Biochemist: The target is an S-adenosylmethionine decarboxylase family protein from Flavobacterium: MDLPPYSPGLHKLVTLHVGEISKLTNSRGFVAVTNSILKKHELEKVGVAVHDFENESFTISYCLKESHICIHTWPEYNLLNLDVYLQDVEKVRAIIVDYIEYFEAEVIKDFEITR

The starting minibinder has 83 residues: NKIVEALEDKVEILIQDIIGNIQSLIRTMKKKAEAKKSGKSIEGYKKLIKKFIRLIVKYSIKLVKVIKKLKKERAKAALENNN

Where do they meet?

Structural biologist: The structures are computed, and every verdict on binding reflects a prediction rather than a measurement. On the binder's first helix, Ile13 rests against target Ala32, Val33 and Tyr102. Around it, Gln16 hydrogen-bonds to target Arg28, and Asp17 to target Asn26 and Tyr102, while Asp9 and Arg27 form salt bridges with target Lys39 and Glu56, respectively. From the second helix, Lys51 and Leu55 reach target Glu20, in a loop.

Biochemist: What does Gln16Asn + Phe52Gln do to the binder?

Structural biologist: It scores level with the start, which remains the reference. The shorter amide at 16 still hydrogen-bonds to target Arg28, and Phe52 has only a glancing contact with target Ser22 to lose.

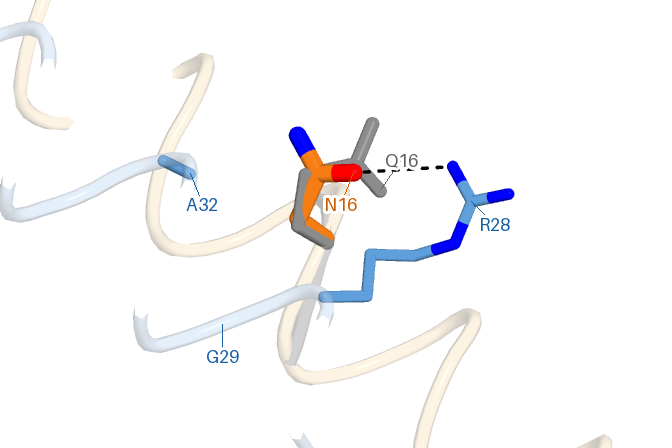
Gln16Asn, with the old side chain gray, the new one orange, and target Arg28, Gly29 and Ala32 blue. These views use one predicted model apiece and draw its polar contacts as dashes; a bond that most other predictions lack is treated as absent in the text.

Biochemist: And Gln16Arg + Ile19His?

Structural biologist: That design is far less likely to bind, by the model. Both original residues lean on target Arg28, which might repel an incoming arginine, but the variant cannot be placed reliably.

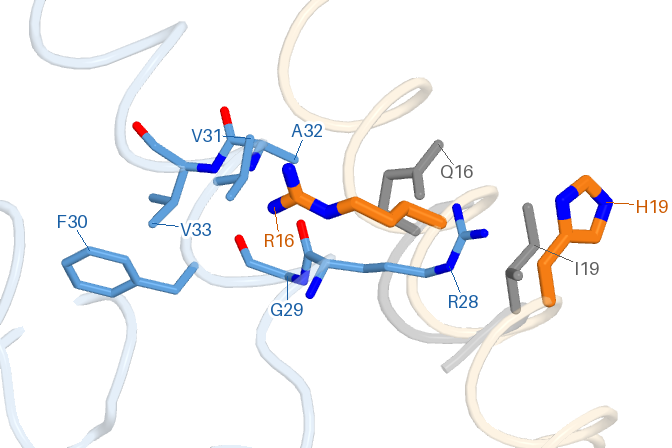
Gln16Arg + Ile19His overlaid on the reference pose, with target Arg28 through Val33.

Biochemist: What about Asn21Glu + Lys31Ala?

Structural biologist: It scores below the reference. Glu21 gains a hydrogen bond to target Ser22, while Ala31 gives up a faint contact with target Glu56. The added negative charge may suit this acidic neighborhood poorly.

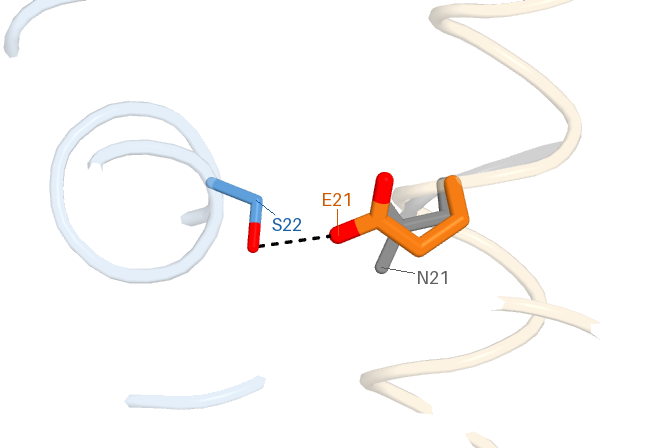
Asn21Glu beside target Ser22.

Biochemist: How does Leu55Asn fare?

Structural biologist: It is predicted to boost binding and becomes the reference. Leucine merely rests against target Glu20, whereas asparagine hydrogen-bonds to it, plausibly a better match for a carboxylate. Binder Asn21 also gains a hydrogen bond to target Ser22.

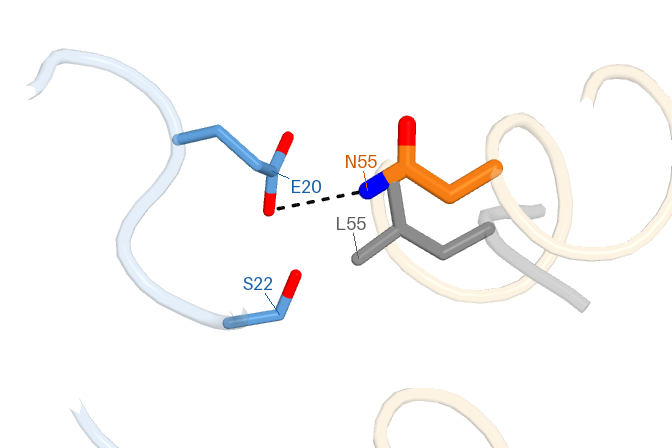
Leu55Asn with target Glu20 and Ser22.

Biochemist: From there, Gly20Ser + Asn55Tyr?

Structural biologist: The pair is far inferior by the score. Tyrosine touches target Glu20 without the hydrogen bond, and serine adds bulk against target Ser22 and Asn26, where glycine leaves room. Either could be responsible.

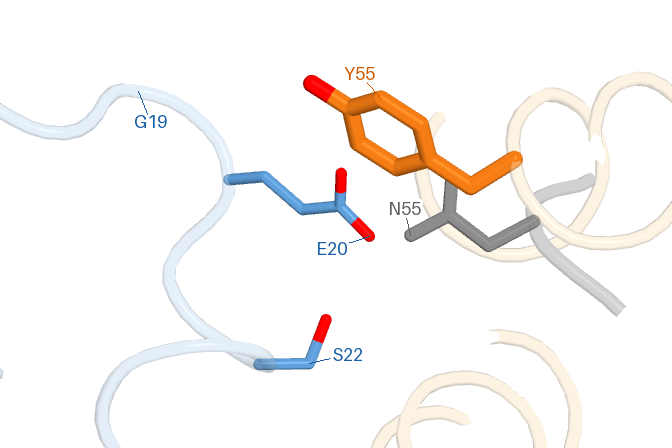
Asn55Tyr with target Gly19, Glu20 and Ser22.

Biochemist: What happens with Asp9Gln + Gly20Leu?

Structural biologist: It is predicted to bind much more weakly, and no trustworthy pose emerges. Glutamine lacks the charge that pairs Asp9 with target Lys39, and leucine might crowd target Asn26.

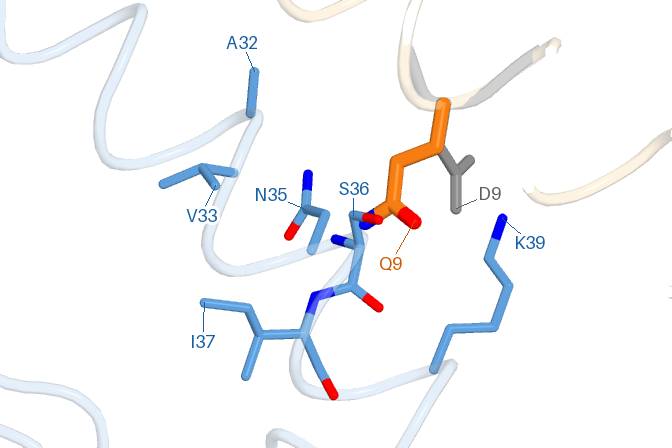
Asp9Gln overlaid on the reference pose, near target Ser36 and Lys39.

Biochemist: And Lys40Glu + Val57Ile?

Structural biologist: This design scores far above the reference and replaces it. Neither position, 40 in a loop or 57 in the second helix, steadily contacts the target before or after. Elsewhere, binder Gln16 gains a hydrogen bond to target Asn26, and Asn21 gains one to target Glu20. The effect seems indirect, and the contacts don't reveal its cause.

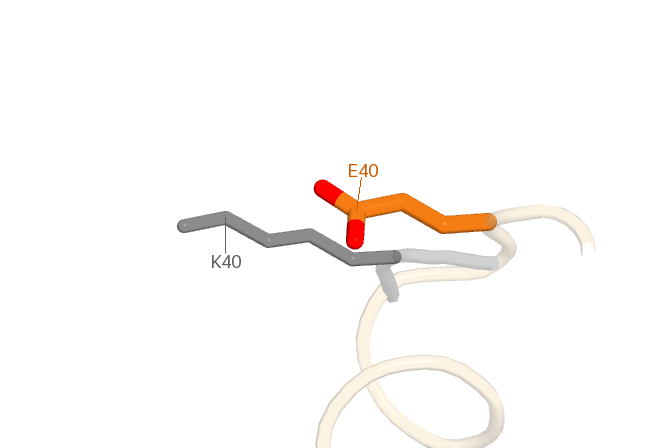
Lys40Glu, with no target residue close enough to draw.

Biochemist: What if Glu40Gly follows?

Structural biologist: Predicted binding is about unchanged, so the reference keeps Glu40. Neither residue engages the target. Glutamate itself thus seems dispensable, leaving Ile57 or the removal of lysine to explain the earlier gain.

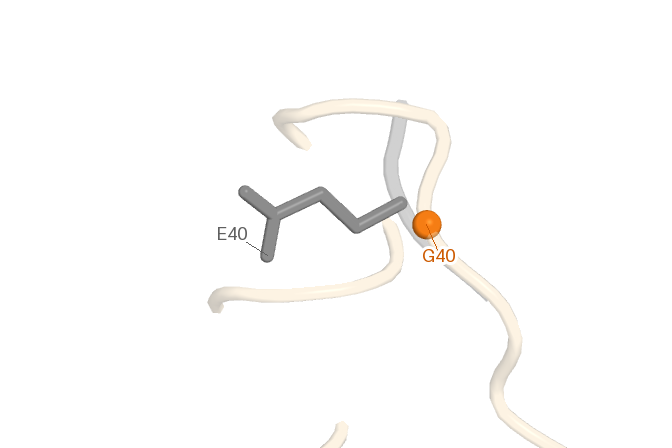
Glu40Gly, with no target residue in drawing range.

Biochemist: How about Lys2His + Gln23His?

Structural biologist: It scores about the same. The original residues only brush target Glu42 and Asn26, respectively, and neither histidine makes a lasting contact, so little appears to be at stake.

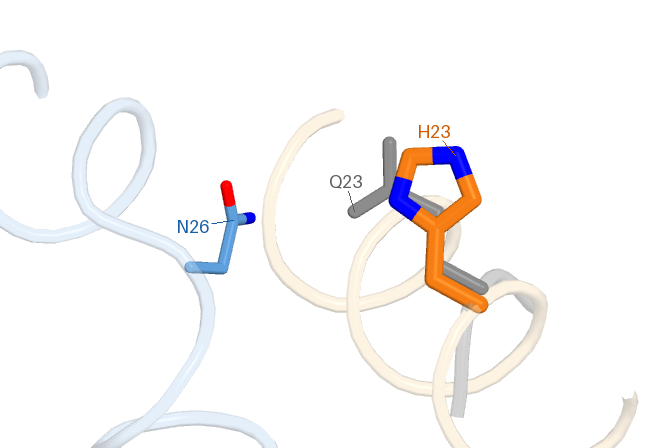
Gln23His near target Asn26.

Biochemist: And Asp9Ala + Asn21Asp?

Structural biologist: That is predicted to diminish binding greatly. Alanine loses the salt bridge to target Lys39, and aspartate loses the hydrogen bonds to target Glu20 and Ser22. Their costs can't be separated here.

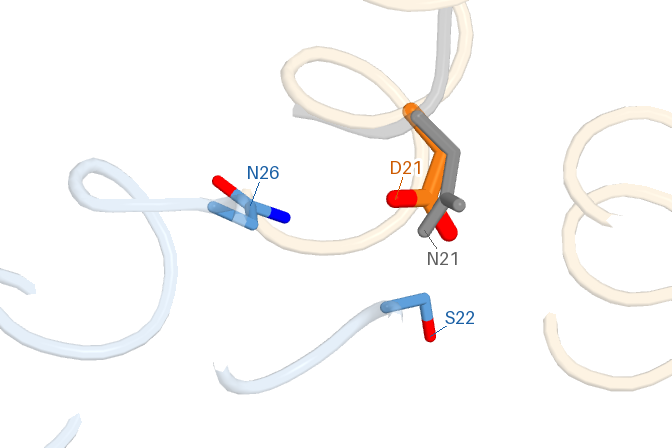
Asn21Asp with target Ser22 and Asn26, the old binder overlaid on the new pose.

Biochemist: What does Phe52Arg do?

Structural biologist: It scores far below the reference, in which Phe52 now lies against target Ile21. Arginine trades that hydrophobic contact for a salt bridge to target Glu20, while binder Asn21 loses its bond to that glutamate. The new pairing may disrupt a more useful arrangement.

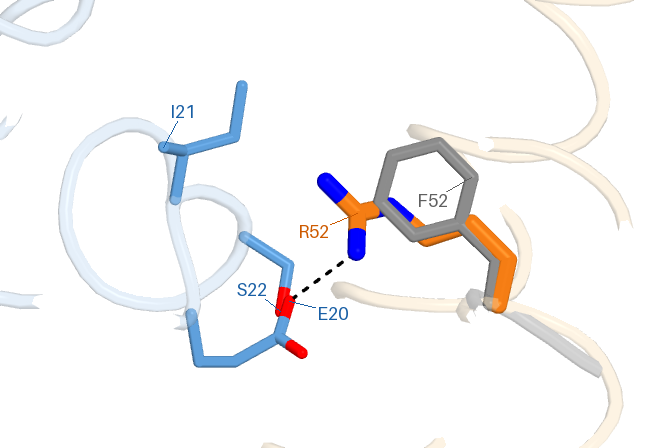
Phe52Arg with target Glu20, Ile21 and Ser22.

Biochemist: And Gln16Arg + Asn21Tyr?

Structural biologist: By the model, it is much less likely to bind. Large side chains replace the amides that bond to target Asn26, Glu20 and Ser22. Crowding is plausible, but there is no dependable pose to inspect.

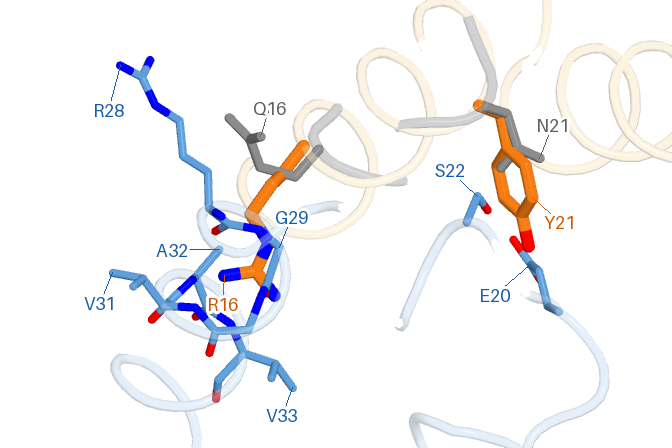
Gln16Arg + Asn21Tyr overlaid on the reference pose, with target Glu20, Ser22 and Arg28 through Val33.

Biochemist: What about Asn21Glu alone?

Structural biologist: It is inferior by the score. Glutamate keeps a hydrogen bond to target Ser22, but unlike asparagine it cannot donate one to target Glu20, and the neighboring negative charges probably repel.

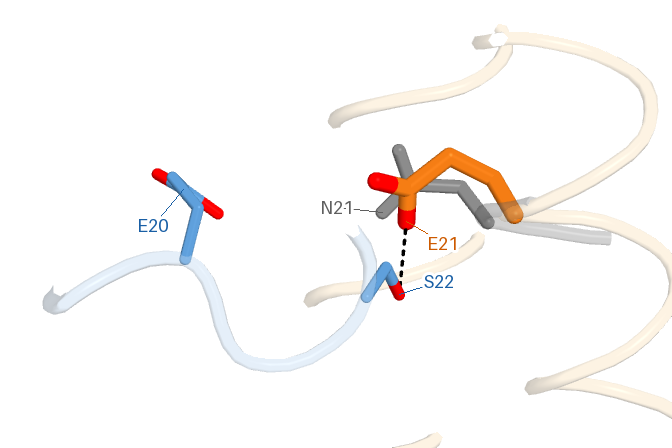
Asn21Glu with target Glu20 and Ser22.

Biochemist: How does Arg27Tyr compare?

Structural biologist: It is predicted to bind more weakly. Tyrosine still lies against target Glu56, but the salt bridge is gone, as is the hydrogen bond to target Thr25. Packing alone seems a poor substitute.

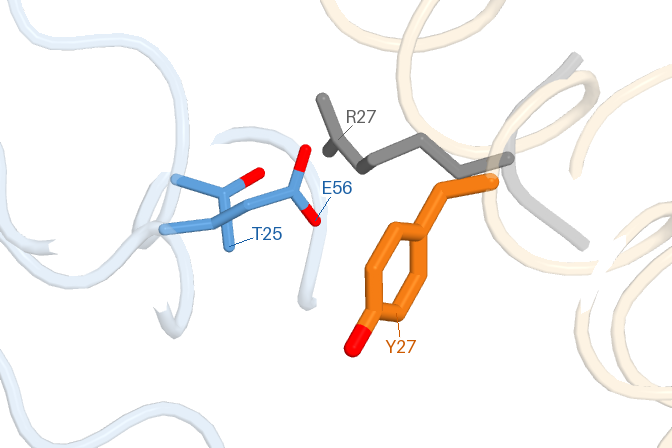
Arg27Tyr with target Thr25 and Glu56.

Biochemist: And Asn21Asp + Lys51Arg?

Structural biologist: That design scores far below the reference. Asp21 again only grazes target Ser22 and Asn26, forfeiting asparagine's hydrogen bonds. Position 51 exchanges a bond to the backbone of target Gly19 for contact with target Ile21, which may add to the cost.

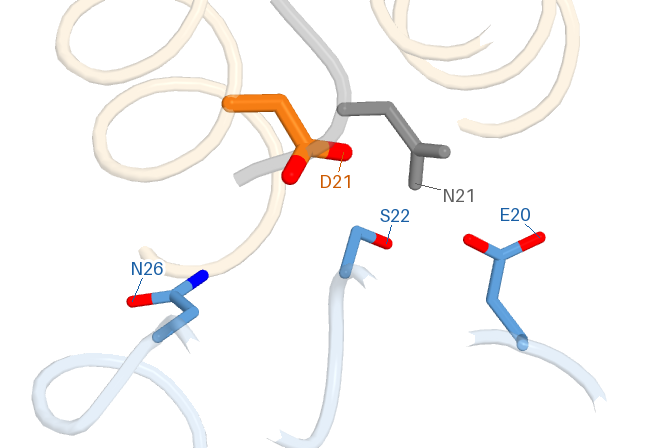
Asn21Asp with target Glu20, Ser22 and Asn26.

Biochemist: What comes of Asn21Ser + Lys58Tyr?

Structural biologist: The swaps are predicted to diminish binding sharply. Serine is polar but perhaps too short to bridge target Glu20 and Ser22, and only skims the latter. Position 58 also loses its slight contact with target Glu20.

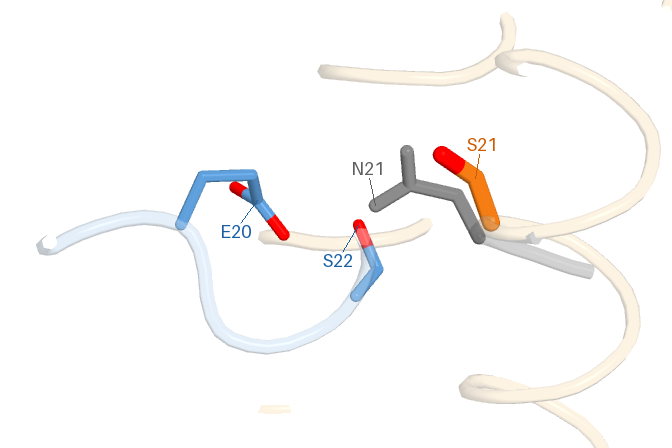
Asn21Ser with target Glu20 and Ser22.

Biochemist: And Asn21Leu?

Structural biologist: The model makes it less likely to bind. Leucine is close to asparagine in size and sits against target Ser22, but forms neither hydrogen bond, suggesting that filling the space isn't enough.

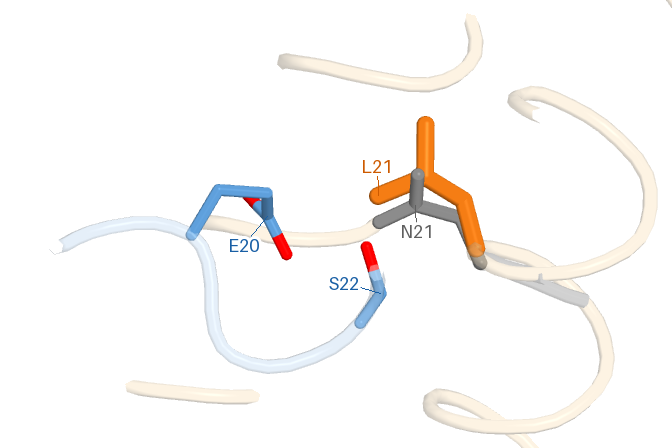
Asn21Leu with target Glu20 and Ser22.

Biochemist: What does Tyr59Leu do?

Structural biologist: By the score, it is far inferior. From the second helix, tyrosine rests on target Glu20 and hydrogen-bonds to it and to target Lys23. Leucine, shorter and without a hydroxyl, holds no stable contact. Binder Asn21 also loses its bond to target Glu20, so these contacts may support each other.

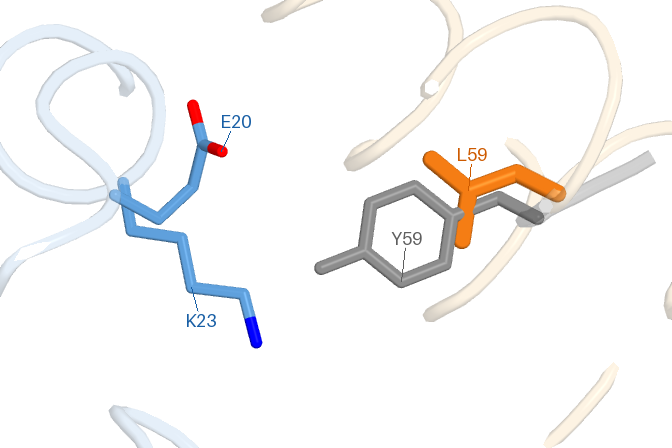
Tyr59Leu with target Glu20 and Lys23.

Biochemist: Which design is best overall?

Structural biologist: The one carrying Lys40Glu + Leu55Asn + Val57Ile, with a confidently modelled interface, is predicted to bind far more tightly than the start: NKIVEALEDKVEILIQDIIGNIQSLIRTMKKKAEAKKSGESIEGYKKLIKKFIRNIIKYSIKLVKVIKKLKKERAKAALENNN

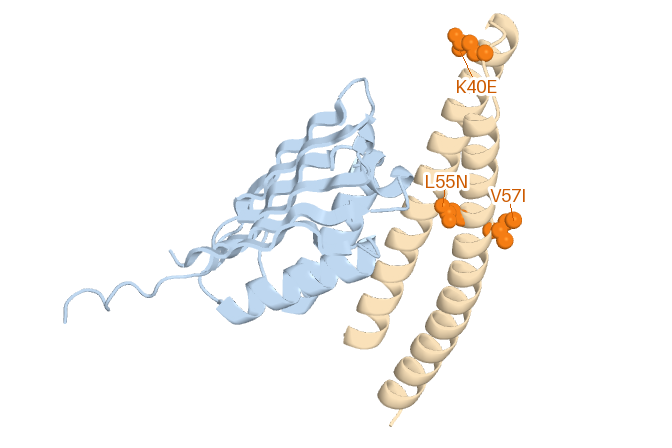
The final complex, with the target pale blue, the binder pale orange, and the Lys40Glu + Leu55Asn + Val57Ile side chains as orange spheres.

Biochemist: So what does this target want from a binder?

Structural biologist: The predictions favor a small hydrophobic patch surrounded by well-matched polar groups. On the first helix, Ile13 covers target Ala32, Val33 and Tyr102, and Asp17 bonds to that tyrosine, though neither position is varied. An acid at 9 pairs with target Lys39, an amide at 16 lies by target Asn26 and Arg28, and arginine at 27 meets target Thr25 and Glu56.

Around target Glu20, they favor hydrogen-bond donors: asparagine at 21, tyrosine at 59, and lysine at 51 for the nearby backbone, with Phe52 against target Ile21. Asparagine is preferred to leucine at 55, although its own bond isn't among the final contacts.

They disfavor an acid or leucine at 21, tyrosine at 27, arginine at 52 and leucine at 59. Arginine at 16, enlarging binder Gly20 and neutralizing Asp9 also look risky, but that evidence comes only from paired swaps.